User: The target is glucose PTS transporter subunit EIIB from Bacilli.

Target sequence: MAQKDYSQLAKAIVAGVGGKENIDSLIHCITRLRFYLKDESKAQTETIKALDGVINVQKASGQYQVVIGNQVTAVYDAVIAEIGADFADEDETAQVVAKTKRKQNLTPWGT

Starting binder: SLEAIVEYAEENPDSPEYKALRNWLRERGKELLDLMPEDNGVMVLYMQDGEQGAITLTAREFLAILAAA

Co-folded model of the target and the binder:
């Protein structure tokens, strides 16, 4: 599968959340980037919501959540490429992704 | 509040409320991806025919769907 280049969107999101220095860590679920920010008041929410590829922004669970939709993993990879792998929490991402997939698997025909 | 109702539905996928919304979307060819409370409504993110889409329901529409379960 050919990947679209999300580097410009990733740079814009990082700048919008107050820069790399404002980020503690980043995880994602099946639709959302979930930032743990040092200071959420630095985030430019309306600017981020206006970006092409961003559906919405939500603040929940102590997280600043940027809703991407089904391309979230590709955008996440691009953001990690911009800020560095030390910002990732692969164990928490796996737990959150698994929890979200269990919600989907509660359909009448799901597993 | 609308935020609380959305949170309850997402935390309780076995609930009649969550199932009602999922079924309402499925009758319309949509698979539920995400729910986001808004000031006066609920944004619903979905997949349809291999494409992602979003609709915004008013609070009244959302609650009517839940009540129809």
């Amino acid at each position: 599968m050919a990947q679209k280049d999300y580097s410009q969107l990733a740079k814009a999101i990082v700048a919008g959340v107050g820069g790399k220095e404002n980020i503690d860590s980043l995880i994602h679920c099946i639709t959302r980037l979930r930032f743990y920010l040092k200071d959420e008041s630095k985030a430019q929410t309306e600017t981020i919501k206006a970006l092409d590829g961003v559906i919405n922004v939500q603040k929940a669970s102590g997280q600043y959540q940027v809703v991407i939709g089904n391309q979230v993993t590709a955008v996440y990879d691009a953001v990690i490429a911009e800020i560095g792998a030390d910002f990732a929490d692969e164990d928490e991402t796996a737990q959150v992704v698994a929890k979200t997939k269990r919600k989907q698997n509660l359909t009448p025909w799901g597993t | 509040s609308l935020e609380a109702i959305v949170e309850y539905a997402e935390e309780n996928p076995d609930s009649p409320e969550y199932k009602a919304l999922r079924n309402w979307l499925r009758e319309r060819g949509k698979e539920l991806l995400d729910l986001m409370p808004e000031d006066n409504g609920v944004m619903v993110l979905y997949m349809q025919d291999g494409e992602q889409g979003a609709i915004t329901l008013t609070a009244r529409e959302f609650l009517a769907i839940l009540a129809a379960a």

Expert: All structures and binding effects described here come from computational prediction, not laboratory testing.

User: Is the binder likely to gain or lose affinity with methionine in place of Leu33?

Expert: It is predicted to gain, so this becomes the template, the design that further swaps build on. This first-strand position still packs against target Thr31, and the longer, flexible methionine also reaches Asn70, which may explain the gain.

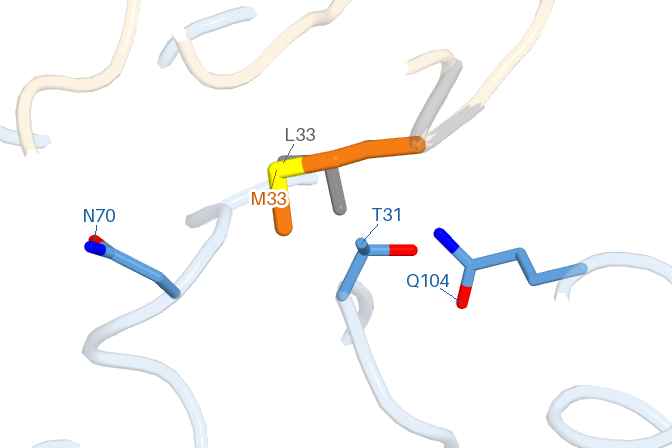
Methionine in place of Leu33 near target Thr31, Asn70 and Gln104, with the old side chain gray, the new orange and target residues blue. Each close-up shows one of several predicted models, with close polar atoms joined by dashes; the text counts only contacts that most of the models share.

User: How do phenylalanine in place of Leu35 and serine in place of Thr58 affect the bound state?

Expert: They stabilise it in the model, and both join the template. Position 35 keeps its backbone hydrogen bond to target Arg32, while binder loop position 58 makes no lasting contact either way. Binder Tyr18 now meets target Lys103, but neither swap's own contacts explain the improvement.

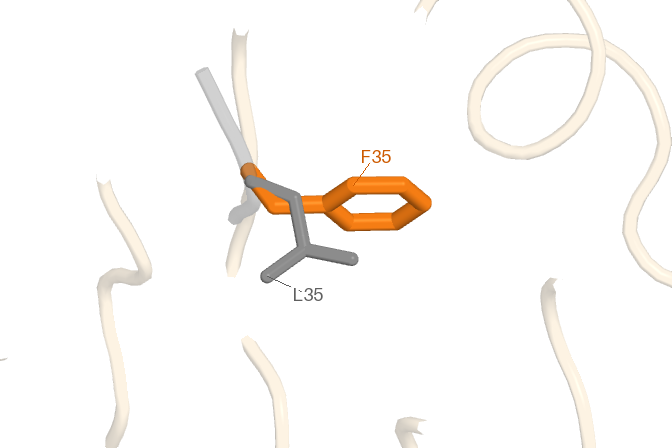
Phenylalanine in place of Leu35, with no target residue near enough to show.

User: Is the target bound less tightly with lysine in place of Glu11 and phenylalanine in place of Met36?

Expert: Yes, far less tightly, the prediction suggests. Position 11, in the first helix, only grazes the target either way. On the first strand, phenylalanine keeps methionine's contacts with target Asn56, Gln58 and Val67 and adds Ile55, but the binder shifts and loses contacts with target Lys103. Either swap could be responsible.

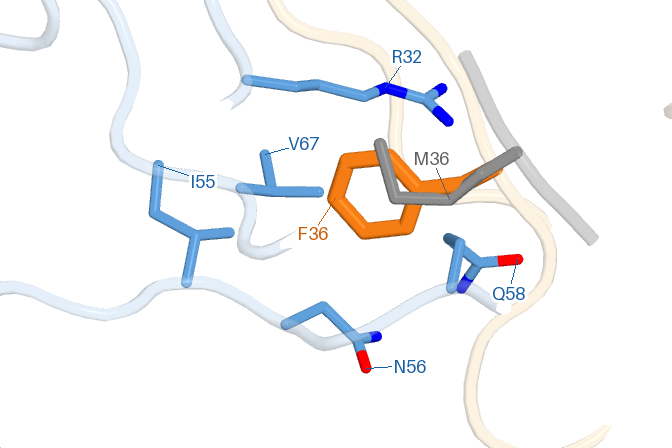
Phenylalanine in place of Met36, beside target Ile55, Asn56, Gln58 and Val67.

User: Do tyrosine in place of Met36 and isoleucine in place of Leu45 leave binding unchanged?

Expert: No, predicted binding falls sharply. Tyrosine keeps methionine's partners, and second-strand position 45 still meets target Ile55, yet bonds to target Lys103 and Gln104 disappear elsewhere. A rigid ring may fit position 36 poorly, though neither aromatic swap appears alone.

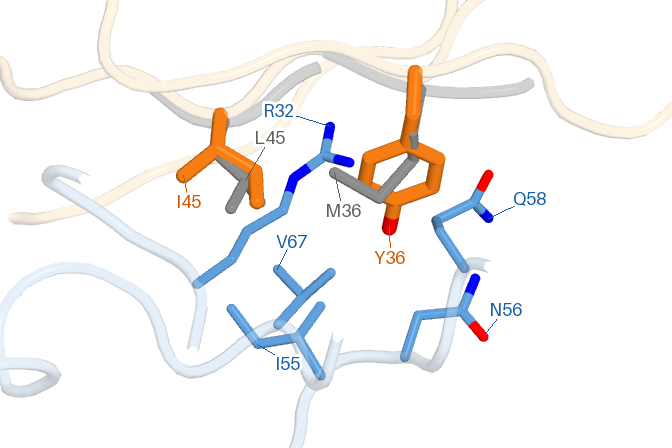
Tyrosine in place of Met36 and isoleucine in place of Leu45, near target Ile55, Asn56, Gln58 and Val67.

User: Summarise the consequence of proline in place of Glu10.

Expert: Predicted binding is about the same, and the template stays. This first-helix position loses its salt bridge and backbone hydrogen bond to target Lys103 and just brushes Arg32. Binder Asp14 now packs against Lys103, perhaps compensating.

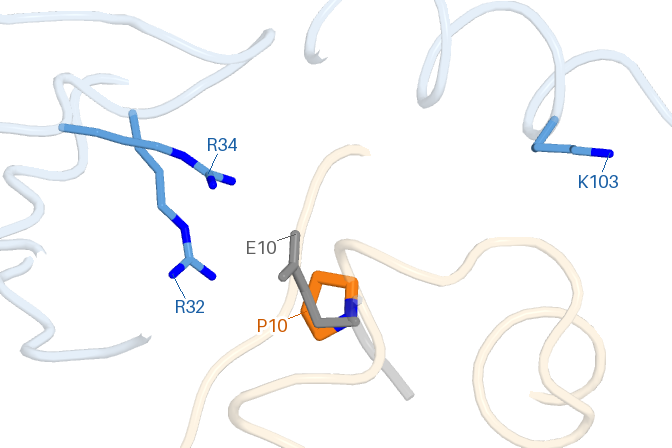
Proline in place of Glu10, near target Arg32, Arg34 and Lys103.

User: Classify the effect of arginine in place of Glu3 together with proline in place of Glu10.

Expert: Predicted binding is increased, and both swaps enter the template. Proline alone is neutral, so the first-helix arginine seems to make the difference, although it only grazes target Gln58, where glutamate had no stable contact. The benefit may be indirect: the binder repositions, its Asp14 forms a salt bridge with target Lys103, and its Tyr18 moves to target Gln104.

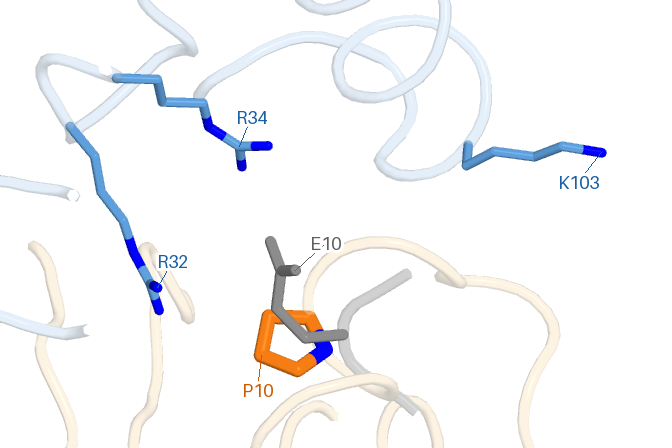
Proline in place of Glu10 in this paired trial, near target Arg32, Arg34 and Lys103.

User: Is affinity likely to rise or fall with serine in place of Glu31 and glutamine in place of Pro37?

Expert: It is expected to fall. Both lie on the first strand. Glutamine preserves the backbone hydrogen bond to target Gln58, but the short serine loses target Pro108, and binder Met33 and Met47 leave target Trp109. That lost packing may be the cost.

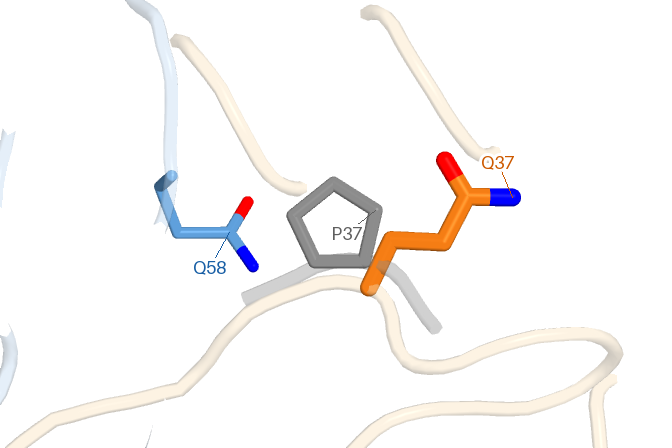
Glutamine in place of Pro37, beside target Gln58.

User: What happens to the bound state with asparagine in place of Arg22 and tyrosine in place of Leu32?

Expert: It is strongly destabilised in the model. Second-helix position 22 loses a faint touch on target Lys103, while first-strand position 32 still only skims Gln104. These small changes hardly explain it, though packing on target Lys103, Pro108 and Asn56 is lost elsewhere.

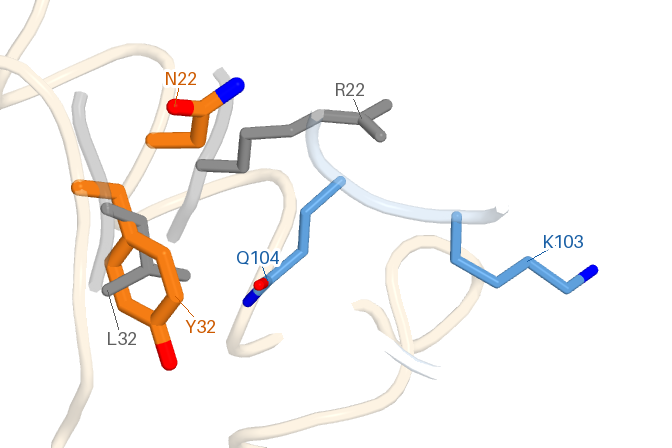
Tyrosine in place of Leu32 and asparagine in place of Arg22, near target Lys103 and Gln104.

User: Does glutamine in place of Glu11 make binding less tight?

Expert: Yes, it is predicted to. In the current template, Glu11 forms a salt bridge with target Arg34. Glutamine, similar in size but neutral, merely brushes Ser61, and binder Pro13 and Asp14 release target Lys103. This single swap suggests the negative charge matters.

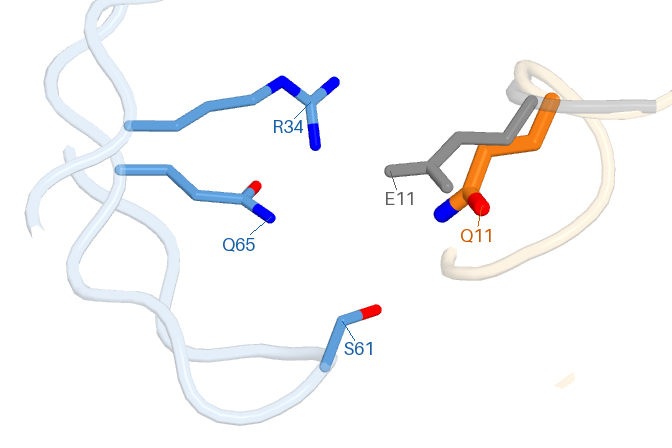
Glutamine in place of Glu11, near target Arg34, Ser61 and Gln65.

User: Is binding unchanged with glycine in place of Arg26 and arginine in place of Leu32?

Expert: No, computed binding drops steeply. Position 26 has no persistent contact either way, and position 32 loses its light touch on target Gln104. The binder shifts, with Pro13 and Asp14 leaving target Lys103. Glycine may loosen the second helix, or Leu32 may support the fold.

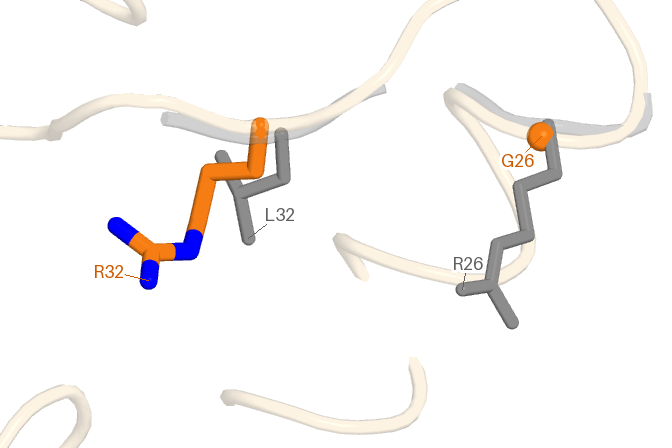
Arginine in place of Leu32 and glycine in place of Arg26, with the old binder overlaid on the new pose and no target residue close enough to draw.

User: Sum up arginine in place of Glu11 with alanine in place of Met36.

Expert: Predicted binding is greatly reduced, and the complex is too uncertain to read contacts from. Arginine could repel target Arg34, glutamate's former partner, while alanine is probably too small to cover target Asn56, Gln58 and Val67.

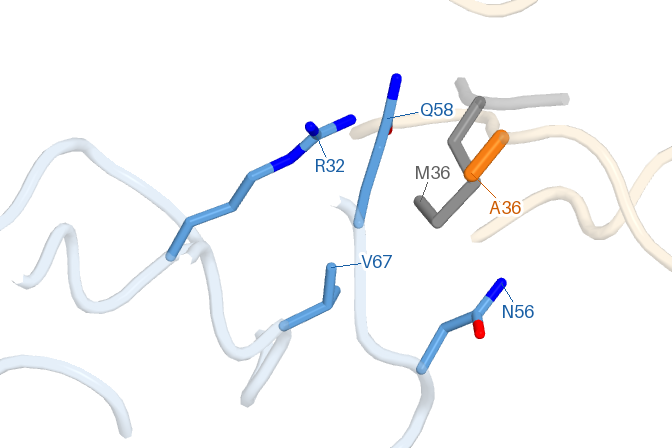
Alanine in place of Met36, near target Asn56, Gln58 and Val67.

User: How would you classify aspartate in place of Glu7 with tryptophan in place of Glu11?

Expert: Modelled binding is much decreased. First-helix position 7 trades a glancing contact with target Lys59 for one with Ala60. Tryptophan packs against target Cys29, Ile30 and Arg32, but the Arg34 salt bridge goes and the shifted binder loses Lys103 contacts. Added bulk seems a poor substitute for charge pairing.

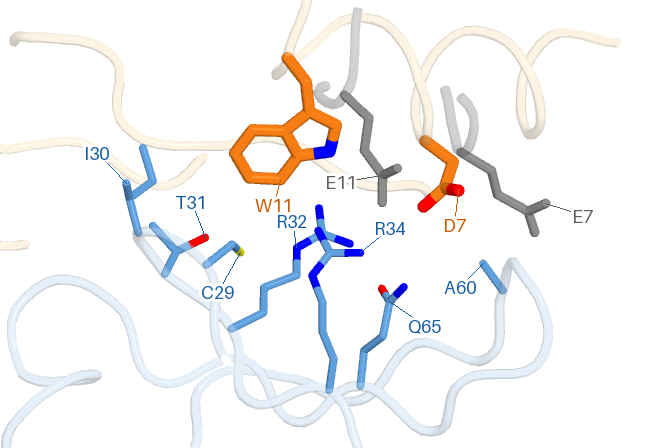
Tryptophan in place of Glu11 and aspartate in place of Glu7, near target Cys29, Ile30, Arg32, Arg34 and Ala60.

User: Would arginine in place of Pro13 and glutamate in place of Asp34 gain or lose affinity?

Expert: A large loss is predicted. First-strand glutamate keeps aspartate's hydrogen bond to target Thr31 and salt bridge to Arg32. In the loop, arginine gives up proline's packing on target Lys103, and the binder moves, breaking its salt bridges to Lys103 and Arg34. Charge repulsion or the longer acid could be responsible.

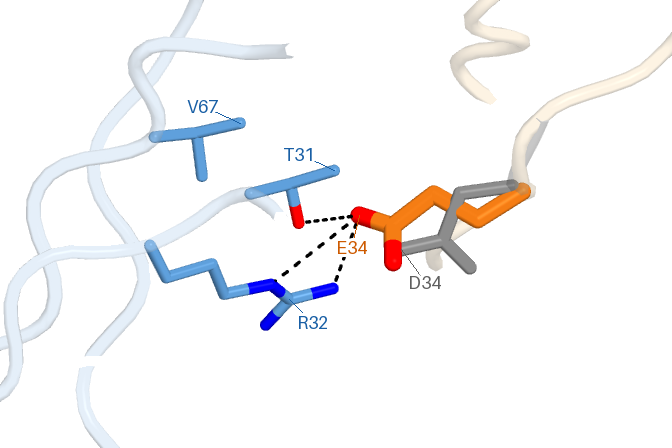
Glutamate in place of Asp34 near target Thr31 and Arg32, with the old binder overlaid on the new pose.

User: Characterise the bound state with valine in place of Asp34 and leucine in place of Gln52.

Expert: It is heavily destabilised in the prediction, with no reliable placement of the binder. Asp34 bonds to target Thr31 and Arg32, and third-strand Gln52 to the backbone of target Asn70. Hydrocarbon side chains cannot make those bonds, a plausible cause.

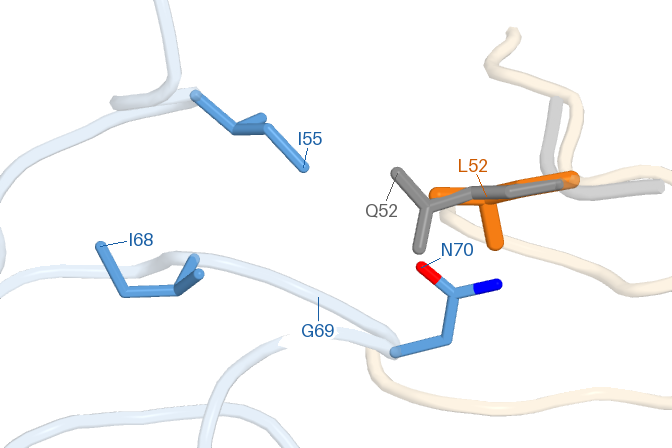
Leucine in place of Gln52 near target Gly69 and Asn70, with the variant overlaid on the template's pose.

User: Is the target held less tightly with methionine in place of Glu38?

Expert: Yes, far less tightly in the model. This loop glutamate hydrogen-bonds to target Asn56, which the nonpolar methionine scarcely reaches. Packing on target Gln104, Pro108 and Gly69 also changes, so the missing bond may help position the binder.

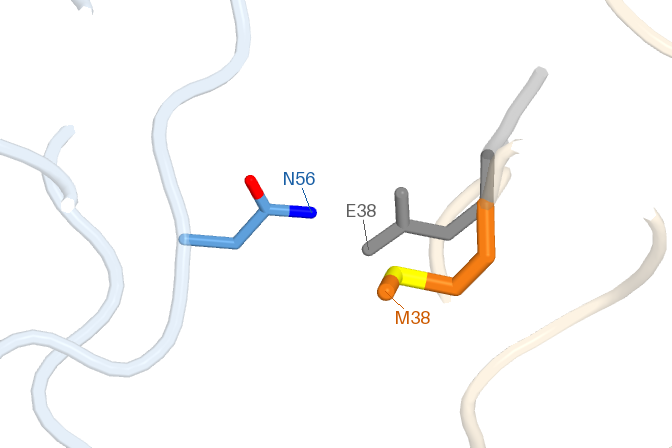
Methionine in place of Glu38, beside target Asn56.

User: Do arginine in place of Met43 and leucine in place of Met47 leave binding as it is?

Expert: No, predicted binding goes down a lot. These second-strand methionines pack against target Asn56 and Trp109 respectively, while their replacements only graze Ile55 and Asn70. Long, flexible, nonpolar side chains may fit better, though the two effects cannot be separated.

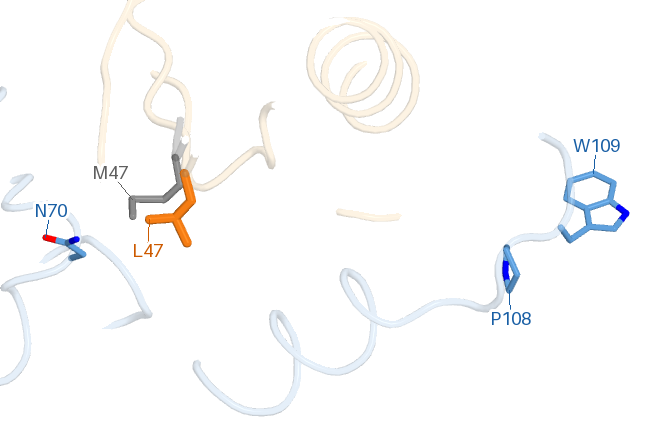
Leucine in place of Met47, near target Asn70, Pro108 and Trp109.

User: Summarise the consequence of serine in place of Glu38.

Expert: Predicted binding is reduced, though less than with methionine. Serine is polar but apparently too short to keep the hydrogen bond to target Asn56, and binder Met43 also loses that residue.

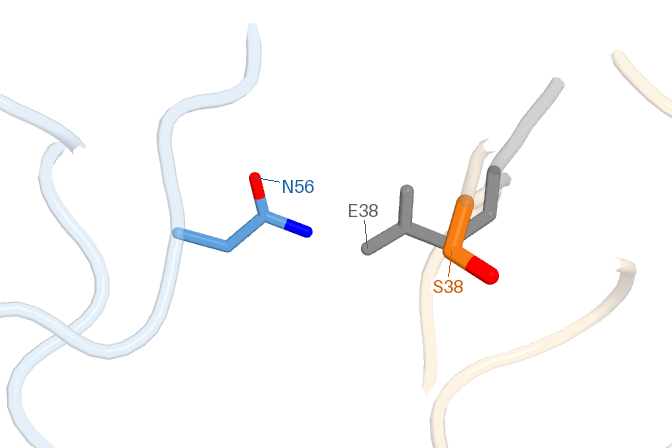
Serine in place of Glu38, beside target Asn56.

User: Which design comes out best, and what does this target want?

Expert: The template from the sixth trial, carrying Arg3, Pro10, Met33, Phe35 and Ser58. It is predicted to bind far better than the start, with a confidently modelled interface.

Final binder: SLRAIVEYAPENPDSPEYKALRNWLRERGKELMDFMPEDNGVMVLYMQDGEQGAITLSAREFLAILAAA

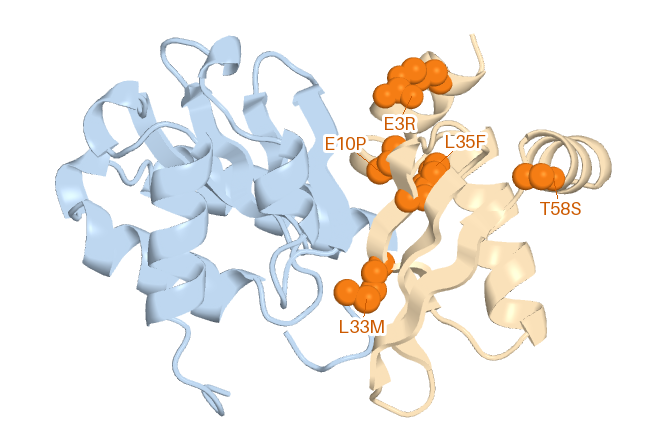
The final complex, with the target pale blue, the binder pale orange and changed side chains as orange spheres.

The predictions favor a first strand whose backbone bonds to target Arg32 and Gln58, with Met33 reaching Thr31, Gly69, Asn70 and Trp109, and Met36 covering Asn56, Gln58 and Val67. Binder Met43, Leu45 and Met47 add nonpolar packing on target Asn56, Ile55 and Trp109.

They also favor acids facing the target's basic residues: binder Glu11 for Arg34, Asp14 for Lys103 and Asp34 for Arg32. Hydrogen bonds from binder Glu38 to Asn56, Gln52 to Asn70 and Tyr18 to Gln104 complete the interface.

The clearest things to avoid are removing Glu11's charge and making position 38 short or nonpolar. Paired swaps also argue, less directly, against rings or alanine at position 36, replacing Leu32, and disturbing the Pro13 loop beside target Lys103.